Engineer: The target is an N-acetyltransferase domain-containing protein from Bilateria: MYQDCIVTECLQYPDFTCVVLYKKLIIGFGILVPDIGFEESYISFFLIRPEWRKAGIGTFMLYHLIQTSMGKDVTLHVSATNPALILYQKFGFKIEQFVQDFYDKYMTTGAKESRHALFLRLSR

The starting antibody Fv, numbered sequentially along each chain: VH: QVQLQQSGAELMKPGASVKISCKATGYPFRYSPMEWVKQRPGHGLEWIGEIYPLYDTIHYNEKFKGKATFTADKSSNTAYMQLSSLTSEDSAVYYCARVSPTRPGLMDYWGQGTSVTVSS VL: DIKMTQSPSSMYASLGERVTITCKASQDISDNLNWFQQKPGKSPKTLIYRTSKLLDGVPSRFSGSGSGQDYSLTISSLEYEDMGIYYCLQYLTTQQTFGSGTKLEIK

Co-folded model of the target and the binder:
């Protein structure tokens, strides 16, 4: 499952993982892949528990992940209906491409979010 | 630098199976889909399918369902394609190509190709 | 499946000539089209992605255009090294489809 994928990625990229705890509960985490391409990095996971999404945690996590990119471009996929899109746009991420059926194609989830992705880039 | 190194040429008998490897270096293997492409002599390119190693997601061209089987070994950064029940129609050069993880849809690097010859 | 009709199947052209190769999709593919060049005995090489975006290292005499169902690859001034077979690929849908190819020869 993708839970096993998350654990594997955290072990592979420990210096580029951000975990936010509240009383030993994981309330947010993010993973940046620093070597996805030439002068490019990729946010492979960016998750915040729903009950914590309006507490400024997303801003802090995103700032930290961007700093770990060490000046490289930062890229990501996000569902067209994911409210995190607003946060990314506030940081200066631009929508570079609409990717039809990205989540249906590559992820087998029962999620009610859009099956389409927006590919975003923060140019540095 | 990104490099895709495919296994060597194969001479096979009808009805046998063959497994072609594509070893990736120079990038984080699991974050890029790997495409497989067939080219028969004097024929064009034909998309066989793809595997996305991050989630082990596989899509086959309907024509190749039951013929081709994809796997990926994330520990060795190697993608595999097995062709079963070989016939003369399977004699071709087979390519792997990666899709750019940061420019969606772009096949930016190709393997050197693997020739499979099925003798009658 | 989306059908890709590539024209012409083969052609001869002179050095310095403007060459145009076309691909027509059976439905709107929203610019999800790439162009490839394959020289004899070599792997395919991507020239253009998303209709018009040149890859680094591809000579500027190559250009791509089109929208909807109709797409073109143009070589503004043919050079000897441009001989080979050219393919388009649609990747809008999960079932990706190559065009049948255009063999370009210099007379």
């Amino acid at each position: 499952m993708y839970q096993d994928c998350i654990v594997t990625e955290c072990l592979q990229y420990p210096d580029f993982t951000c975990v936010v705890l509240y009383k030993k509960l994981i309330i947010g985490f993010g993973i940046l892949v620093p070597d996805i391409g030439f002068e490019e990095s990729y946010i492979s996971f960016f998750l915040i528990r729903p009950e914590w999404r309006k507490a400024g945690i997303g801003t802090f996590m995103l700032y930290h992940l961007i700093q770990t990119s060490m000046g490289k471009d930062v890229t990501l996929h996000v569902s067209a209906t994911n409210p995190a899109l607003i946060l990314y746009q506030k940081f200066g991420f631009k929508i570079e491409q609409f990717v039809q059926d990205f989540y249906d194609k590559y992820m087998t989830t029962g999620a009610k979010e859009s099956r389409h992705a927006l590919f975003l880039r923060l140019s540095r | 630098q990104v490099q895709l190194q495919q296994s060597g040429a194969e001479l096979m008998k009808p009805g046998a199976s063959v497994k072609i490897s594509c070893k990736a270096t120079g990038y984080p293997f699991r974050y890029s889909p790997m495409e497989w492409v067939k080219q028969r002599p004097g024929h064009g390119l034909e998309w066989i399918g793809e595997i996305y190693p991050l989630y082990d997601t596989i899509h086959y061209n309907e024509k190749f369902k039951g013929k081709a089987t994809f796997t990926a070994d994330k520990s060795s950064n190697t993608a595999y394609m097995q062709l079963s029940s070989l016939t003369s129609e399977d004699s071709a050069v087979y390519y792997c190509a990666r899709v750019s993880p940061t420019r969606p849809g772009l096949m930016d690097y190709w393997g050197q190709g693997t020739s499979v010859t099925v003798s009658s | 499946d989306i059908k890709m009709t590539q024209s012409p199947s083969s052609m001869y052209a002179s050095l310095g000539e403007r060459v145009t190769i076309t691909c027509k999709a059976s439905q709107d593919i929203s610019d999800n089209l790439n162009w490839f060049q394959q020289k004899p005995g070599k792997s395919p090489k991507t020239l253009i992605y998303r209709t018009s975006k040149l890859l680094d290292g591809v000579p500027s005499r190559f250009s791509g255009s089109g929208s909807g169902q109709d797409y073109s690859l143009t070589i503004s001034s043919l050079e000897y090294e441009d001989m080979g077979i050219y393919y388009c690929l649609q990747y809008l849908t999960t079932q990706q489809t190559f065009g049948s190819g255009t063999k370009l020869e210099i007379k």

Analyst: All structures and outcomes here come from computational prediction, and none has been checked experimentally.

Engineer: Heavy-chain Y31 in CDR-H1 hydrogen-bonds to target E9 and packs against V33, I36, Y42 and S44. Should Y31F go into the affinity-maturation round?

Analyst: No; it is predicted to undermine binding badly, leaving no reliable pose. Phenylalanine keeps the ring but lacks the hydroxyl, so that polar tip probably helps seat the starting design.

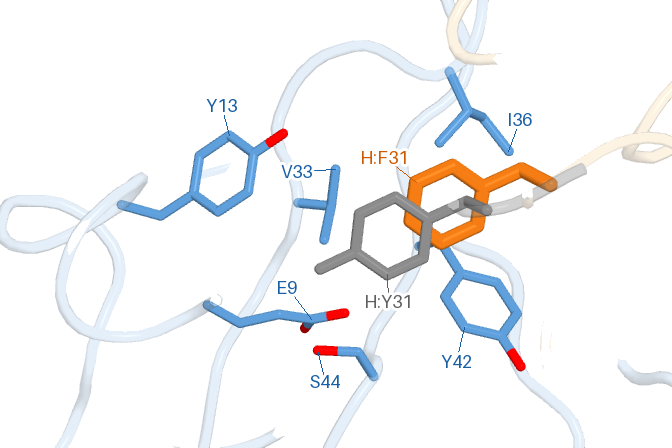
Heavy-chain Y31F near target E9, V33, I36, Y42 and S44, with the old side chain gray, the new orange and target residues blue. The close-ups each come from a single predicted structure, whose polar contacts are dashed; the text goes by what most predictions agree on, which may be fewer bonds.

Engineer: Light-chain N32 in CDR-L1 has no stable target contact. Is complex formation favoured or disfavoured by N32K?

Analyst: Favoured, in the prediction, so this mutant becomes the incumbent. The lysine only grazes target E96 and Q97, but the pose shifts. Heavy-chain R98 gains a salt bridge and S100 a hydrogen bond, both to target D35, while heavy-chain Y31 and P101 lose some packing. Attraction to the acidic E96 may encourage the move.

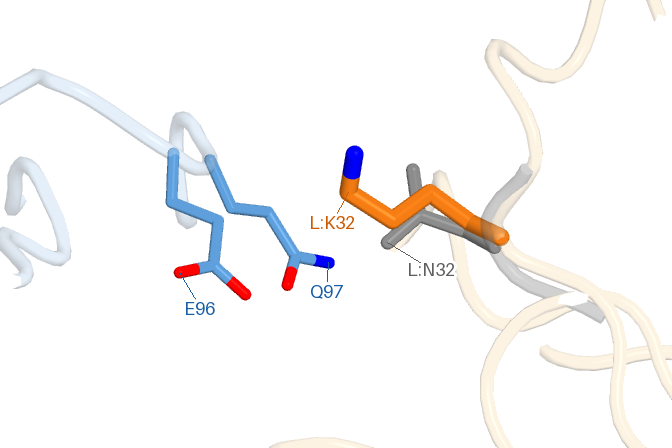
Light-chain N32K beside target E96 and Q97.

Engineer: Light-chain L92 in CDR-L3 just brushes target Q97. Give me a call on L92K: keep, cut, or indifferent?

Analyst: Cut; predicted binding worsens sharply, and the placement becomes uncertain. A second new positive charge in this region may be unwelcome, but so slight a contact explains little.

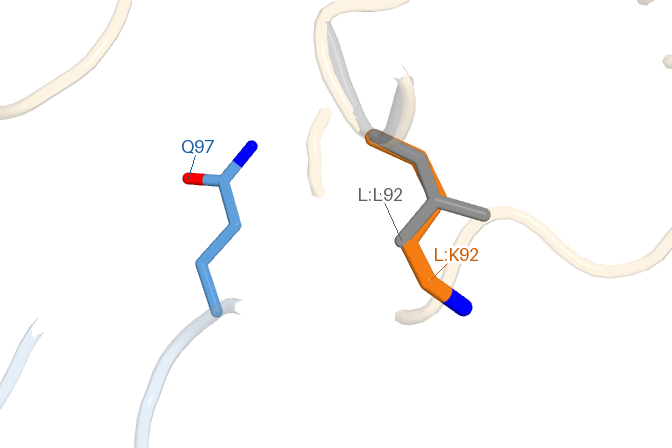
Light-chain L92K near target Q97.

Engineer: Next come heavy-chain G26N, Y55E and T102N with light-chain T94I. G26 grazes target I36, Y55 packs on F102 and Y103, and T94 skims Q100. T102 hydrogen-bonds to target D35 and E40 and, through backbone, to R121. What does this set do to affinity?

Analyst: It lowers predicted affinity greatly, with no dependable pose. Losing an aromatic contact and disturbing the well-connected threonine are plausible causes, but the changes can't be separated.

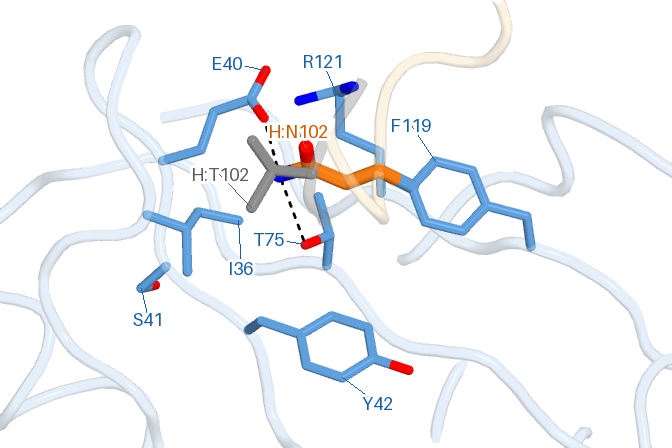
Heavy-chain T102N among target E40, Y42, T75 and R121.

Engineer: Light-chain Y91 in CDR-L3 makes a backbone hydrogen bond to target Q97. What happens to affinity when Y91H is introduced?

Analyst: Predicted affinity falls steeply, and no convincing pose emerges. Histidine could make the same backbone bond, so the contact doesn't explain this. The larger ring may support the loop's shape.

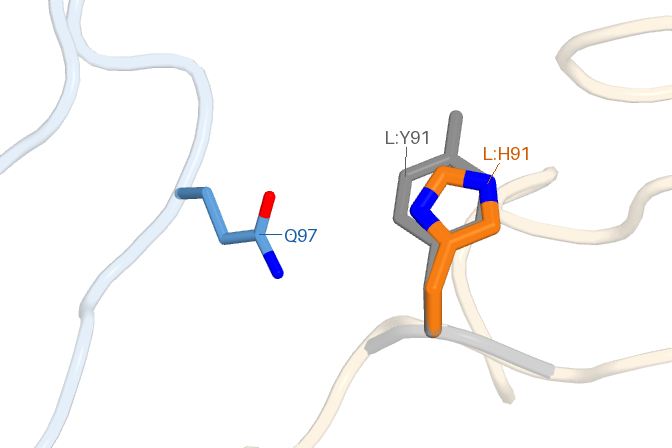
Light-chain Y91H near target Q97.

Engineer: Heavy-chain Y52 in CDR-H2 rests against target F102. Should Y52I go into affinity maturation?

Analyst: No; it seems to weaken binding in the model. Isoleucine still reaches target F102, but contacts rearrange elsewhere, and heavy-chain R98 loses its salt bridge to target D35. A flat ring probably suits this aromatic neighbour better than a branched side chain.

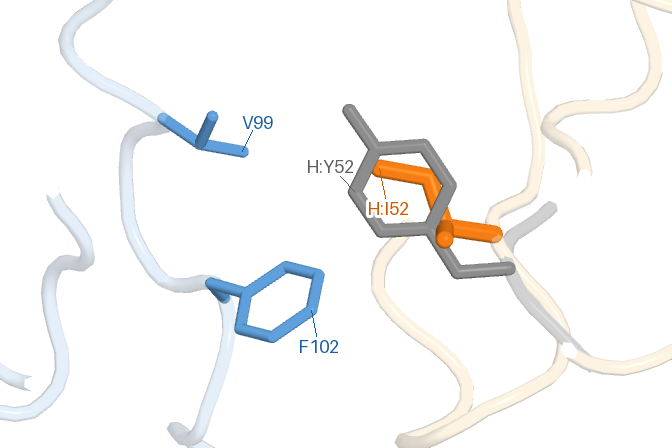
Heavy-chain Y52I beside target V99 and F102.

Engineer: Light-chain T94 in CDR-L3 makes only glancing contact with target Q100. Does T94S favour or disfavour the complex?

Analyst: It is strongly disfavoured in the prediction, with no settled pose. Only a methyl group goes, and the contacts don't account for so large an effect.

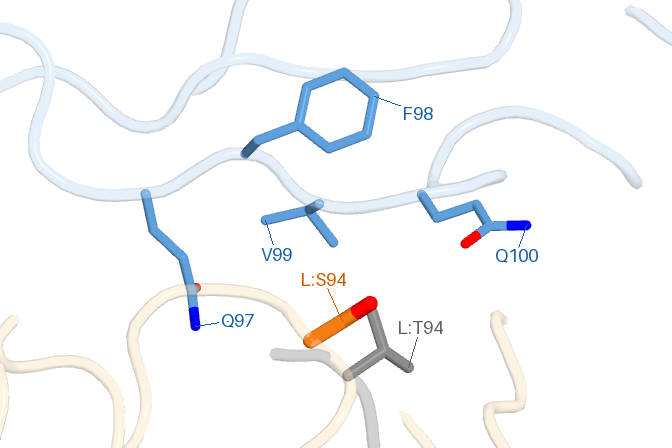
Light-chain T94S near target Q97, V99 and Q100.

Engineer: Take heavy-chain Y31E, Y55A and T57H with light-chain L55G. Y31 now packs on target V33 and S44, and Y55 on F102 and Y103. T57 lies against target F102 and hydrogen-bonds to its backbone, while L55 grazes F38. Keep, cut, or indifferent?

Analyst: Cut; modelled binding is far worse, and the Fv finds no clear placement. Removing two interface rings likely costs much hydrophobic packing, though no single change can be blamed.

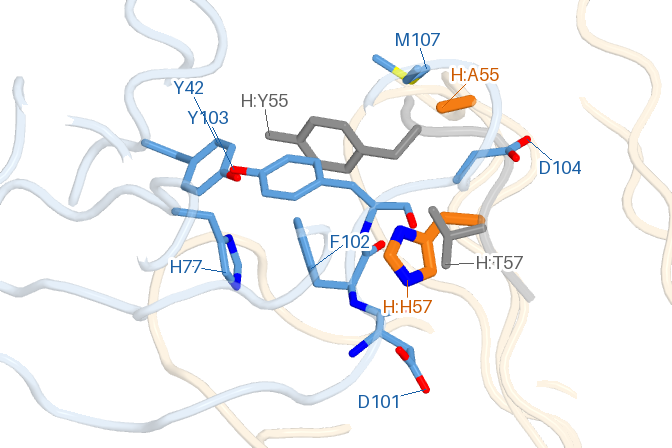
Heavy-chain T57H and Y55A near target F102 and Y103.

Engineer: Now heavy-chain P28I, P33V, M34I and P101F. In CDR-H1, P28 packs on target V33, while P33 and M34 make no lasting contact. P101 in CDR-H3 sits against target D35 and Y42. What do they do to affinity?

Analyst: They raise predicted affinity, and all four carry forward into the new incumbent. Heavy-chain F101 packs on target V33, P34, D35 and Y42 and makes a backbone hydrogen bond to D35. Heavy-chain I28 barely reaches the target, V33 and I34 stay clear, and T102 loses its contacts with target D35 and T75. The broader phenylalanine plausibly covers more surface, but its contribution isn't isolated.

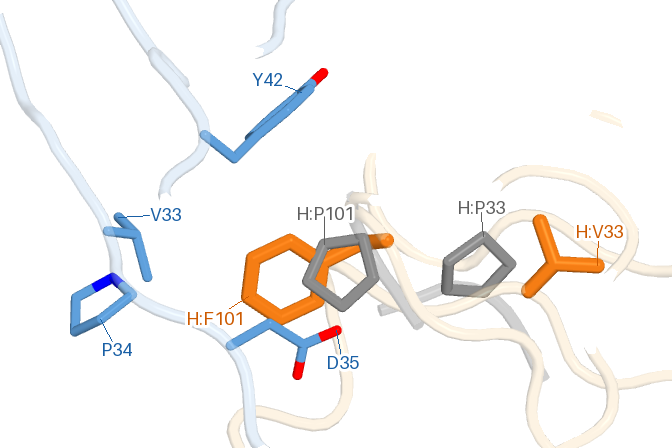
Heavy-chain P101F and P33V, with target V33, P34, D35 and Y42.

Engineer: Heavy-chain S100 in CDR-H3 hydrogen-bonds to target D35. What happens to affinity with S100A?

Analyst: Predicted affinity rises, making this the incumbent. The pose shifts and alanine packs on target F38. Heavy-chain Y31 and F101 pick up target I36, and F101 also reaches H77, although the heavy-chain R98 salt bridge goes. Giving up polar bonds to target D35 apparently allows a better hydrophobic fit.

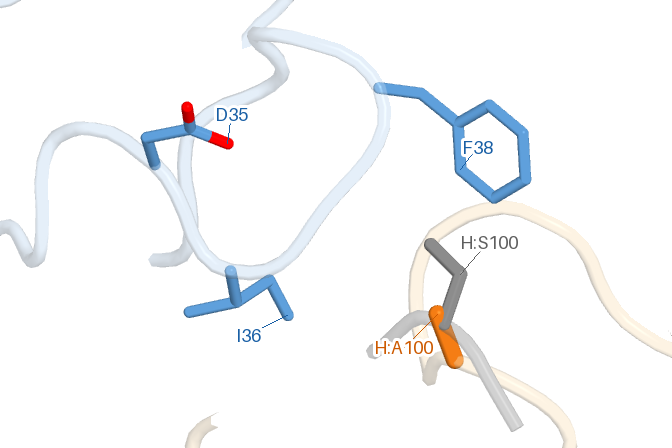
Heavy-chain S100A near target D35, I36 and F38.

Engineer: Light-chain K53 in CDR-L2 has no consistent target contact. Should K53N go into affinity maturation?

Analyst: Optional; predicted binding seems unaffected, and the incumbent stays. Asparagine makes no contact either, so the charge here probably matters little.

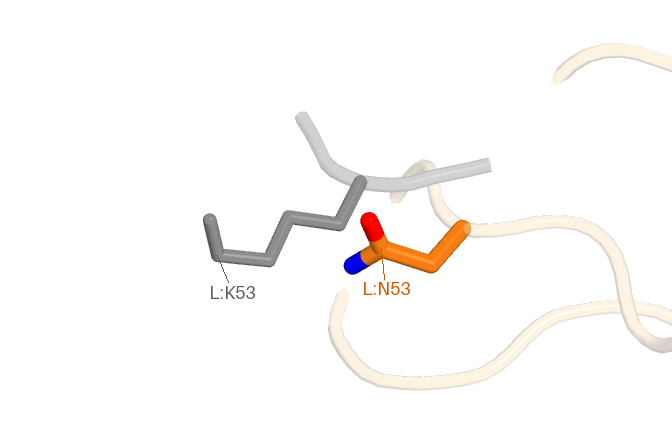
Light-chain K53N, with no target residue close enough to draw.

Engineer: Light-chain L92 no longer touches the target steadily. Is complex formation favoured or disfavoured by L92Y?

Analyst: Neither, by the prediction, so leucine stays. Tyrosine also remains clear of the target. Bulk seems tolerated here, though lysine fared badly in an earlier pose.

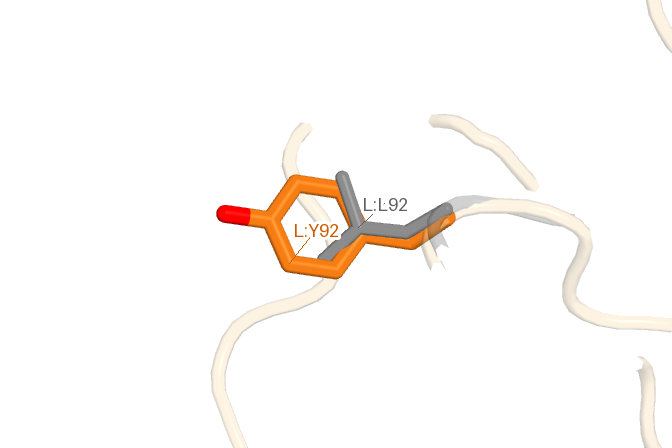
Light-chain L92Y, with no target residue within drawing range.

Engineer: Heavy-chain R103 in CDR-H3 packs on target F38 and forms a salt bridge with E40, close to the like-charged R121. Your call on R103H?

Analyst: Cut; predicted binding worsens greatly. Histidine keeps the packing and hydrogen-bonds to target E40, but the salt bridge goes, along with some contacts of heavy-chain Y52, D56 and F101. Arginine's reach and charge seem to outweigh any repulsion from target R121.

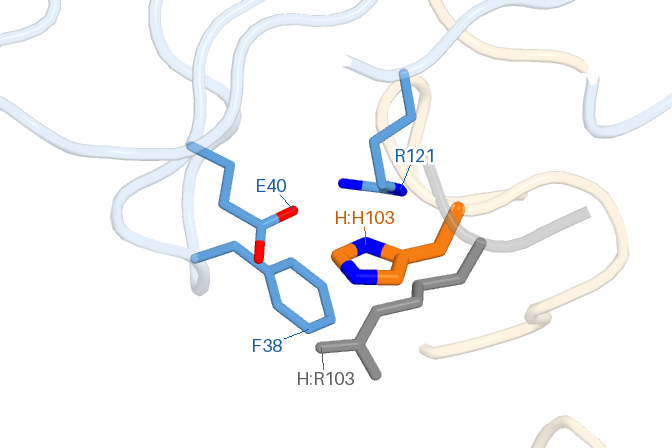
Heavy-chain R103H among target F38, E40 and R121.

Engineer: Heavy-chain R98, at the base of CDR-H3, now just brushes target I36. What does R98K do to affinity?

Analyst: Nothing meaningful; computed affinity holds steady, and the incumbent is unchanged. Lysine makes no stable contact. With the salt bridge already gone, there was probably little to lose.

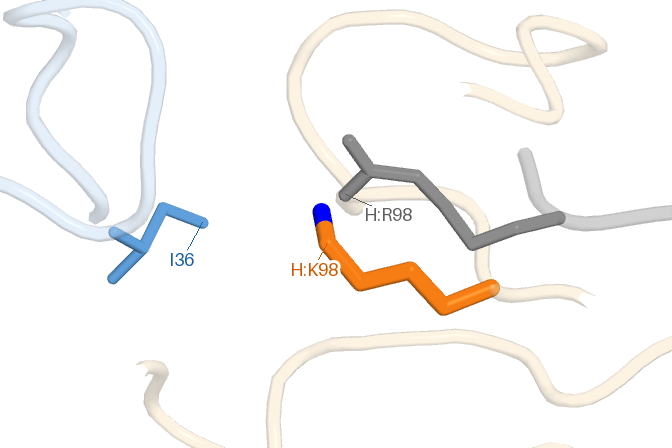
Heavy-chain R98K near target I36.

Engineer: Consider heavy-chain Y31A, Y55M and P104L with light-chain K32H. Y31 packs on target V33, I36, Y42 and S44, Y55 on F102, Y103 and Y106, and P104 on Q97 and F119. K32 grazes target E96. What happens to affinity?

Analyst: Predicted affinity drops sharply, and no pose is trustworthy. Several packing sites are altered together, so the cause is unresolved, though the result fits the other replacements of heavy-chain Y31.

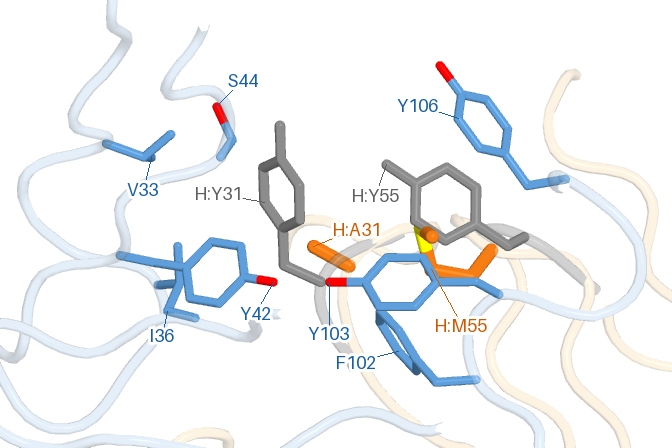
Heavy-chain Y31A and Y55M, with target V33, I36, Y42, F102, Y103 and Y106.

Engineer: What about heavy-chain Y55F, T102S and P104V with light-chain Y91F? Y55 and P104 have the contacts just described, and Y91 now has none. T102 packs on target I36, E40 and T75, with hydrogen bonds to E40 and, through backbone, R121. Should these go into affinity maturation?

Analyst: No; they are predicted to weaken binding. Heavy-chain F55 keeps its aromatic partners, and light-chain F91 stays out of contact. Heavy-chain S102 retains the bond to target E40 and picks up F119, but loses its other contacts, while V104 keeps only target Q97. That points tentatively to a looser CDR-H3 fit.

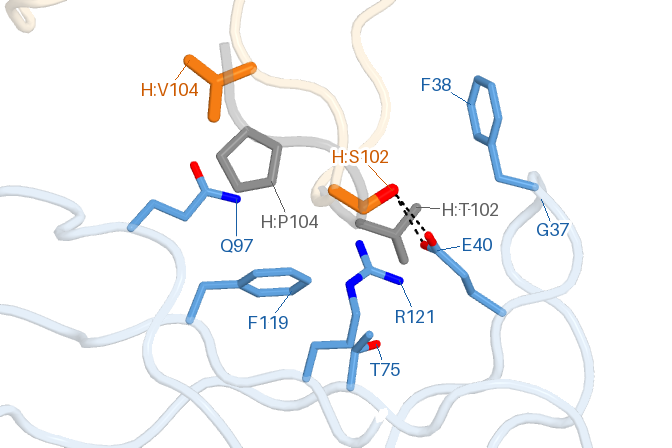
Heavy-chain T102S and P104V near target E40, T75, Q97, F119 and R121.

Engineer: Then heavy-chain L54N, A100F, R103F and D108T. L54 skims target Y42 and F102. The other three pack on target F38, and R103 also pairs with E40. Is the complex favoured or disfavoured?

Analyst: Heavily disfavoured in the prediction, with no credible pose. The salt bridge cannot form, and two new rings may crowd target F38, though their separate effects are unknown.

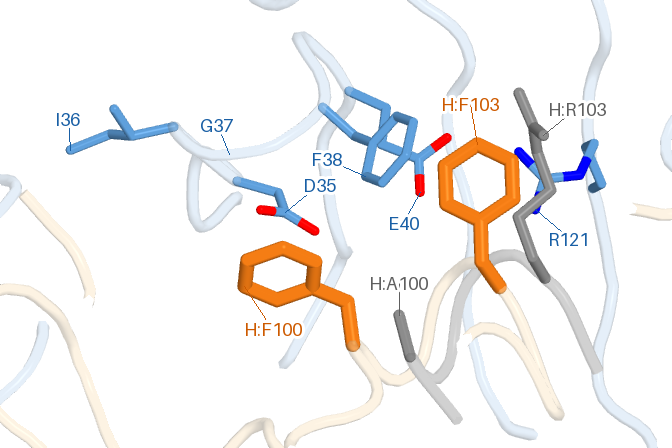
Heavy-chain R103F and A100F around target I36, F38 and E40.

Engineer: Which design comes out best overall?

Analyst: The incumbent, carrying light-chain N32K and heavy-chain P28I, P33V, M34I, S100A and P101F. It is predicted to bind far better than the start, with a confidently modelled interface.

Its sequence is: VH: QVQLQQSGAELMKPGASVKISCKATGYIFRYSVIEWVKQRPGHGLEWIGEIYPLYDTIHYNEKFKGKATFTADKSSNTAYMQLSSLTSEDSAVYYCARVAFTRPGLMDYWGQGTSVTVSS VL: DIKMTQSPSSMYASLGERVTITCKASQDISDKLNWFQQKPGKSPKTLIYRTSKLLDGVPSRFSGSGSGQDYSLTISSLEYEDMGIYYCLQYLTTQQTFGSGTKLEIK

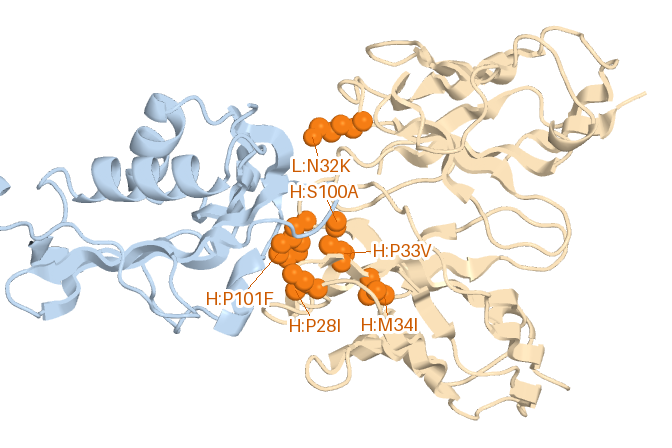
The whole final complex, with the target pale blue, the binder pale orange and side chains that differ from the start as orange spheres.

Engineer: So what does this target want from a binder?

Analyst: The predictions favour an interface carried by the heavy chain. They favour tyrosine at heavy-chain 31 against target V33, I36, Y42 and S44, and rings at heavy-chain 52 and 55 around target F102. In CDR-H3, they favour a small nonpolar residue at 100 against target F38, threonine at 102 and arginine at 103 to engage target E40, and proline at 104 against target Q97 and F119. Phenylalanine at heavy-chain 101 fits against target I36, Y42, H77 and F102. The cases for heavy-chain 55, 101, 102 and 104 rest on contacts and combined changes.

On the light chain, the predictions favour lysine at 32, near target E96. They argue against light-chain Y91H, L92K and T94S despite those positions' sparse contacts, and against stripping the heavy-chain rings or the charge at heavy-chain 103.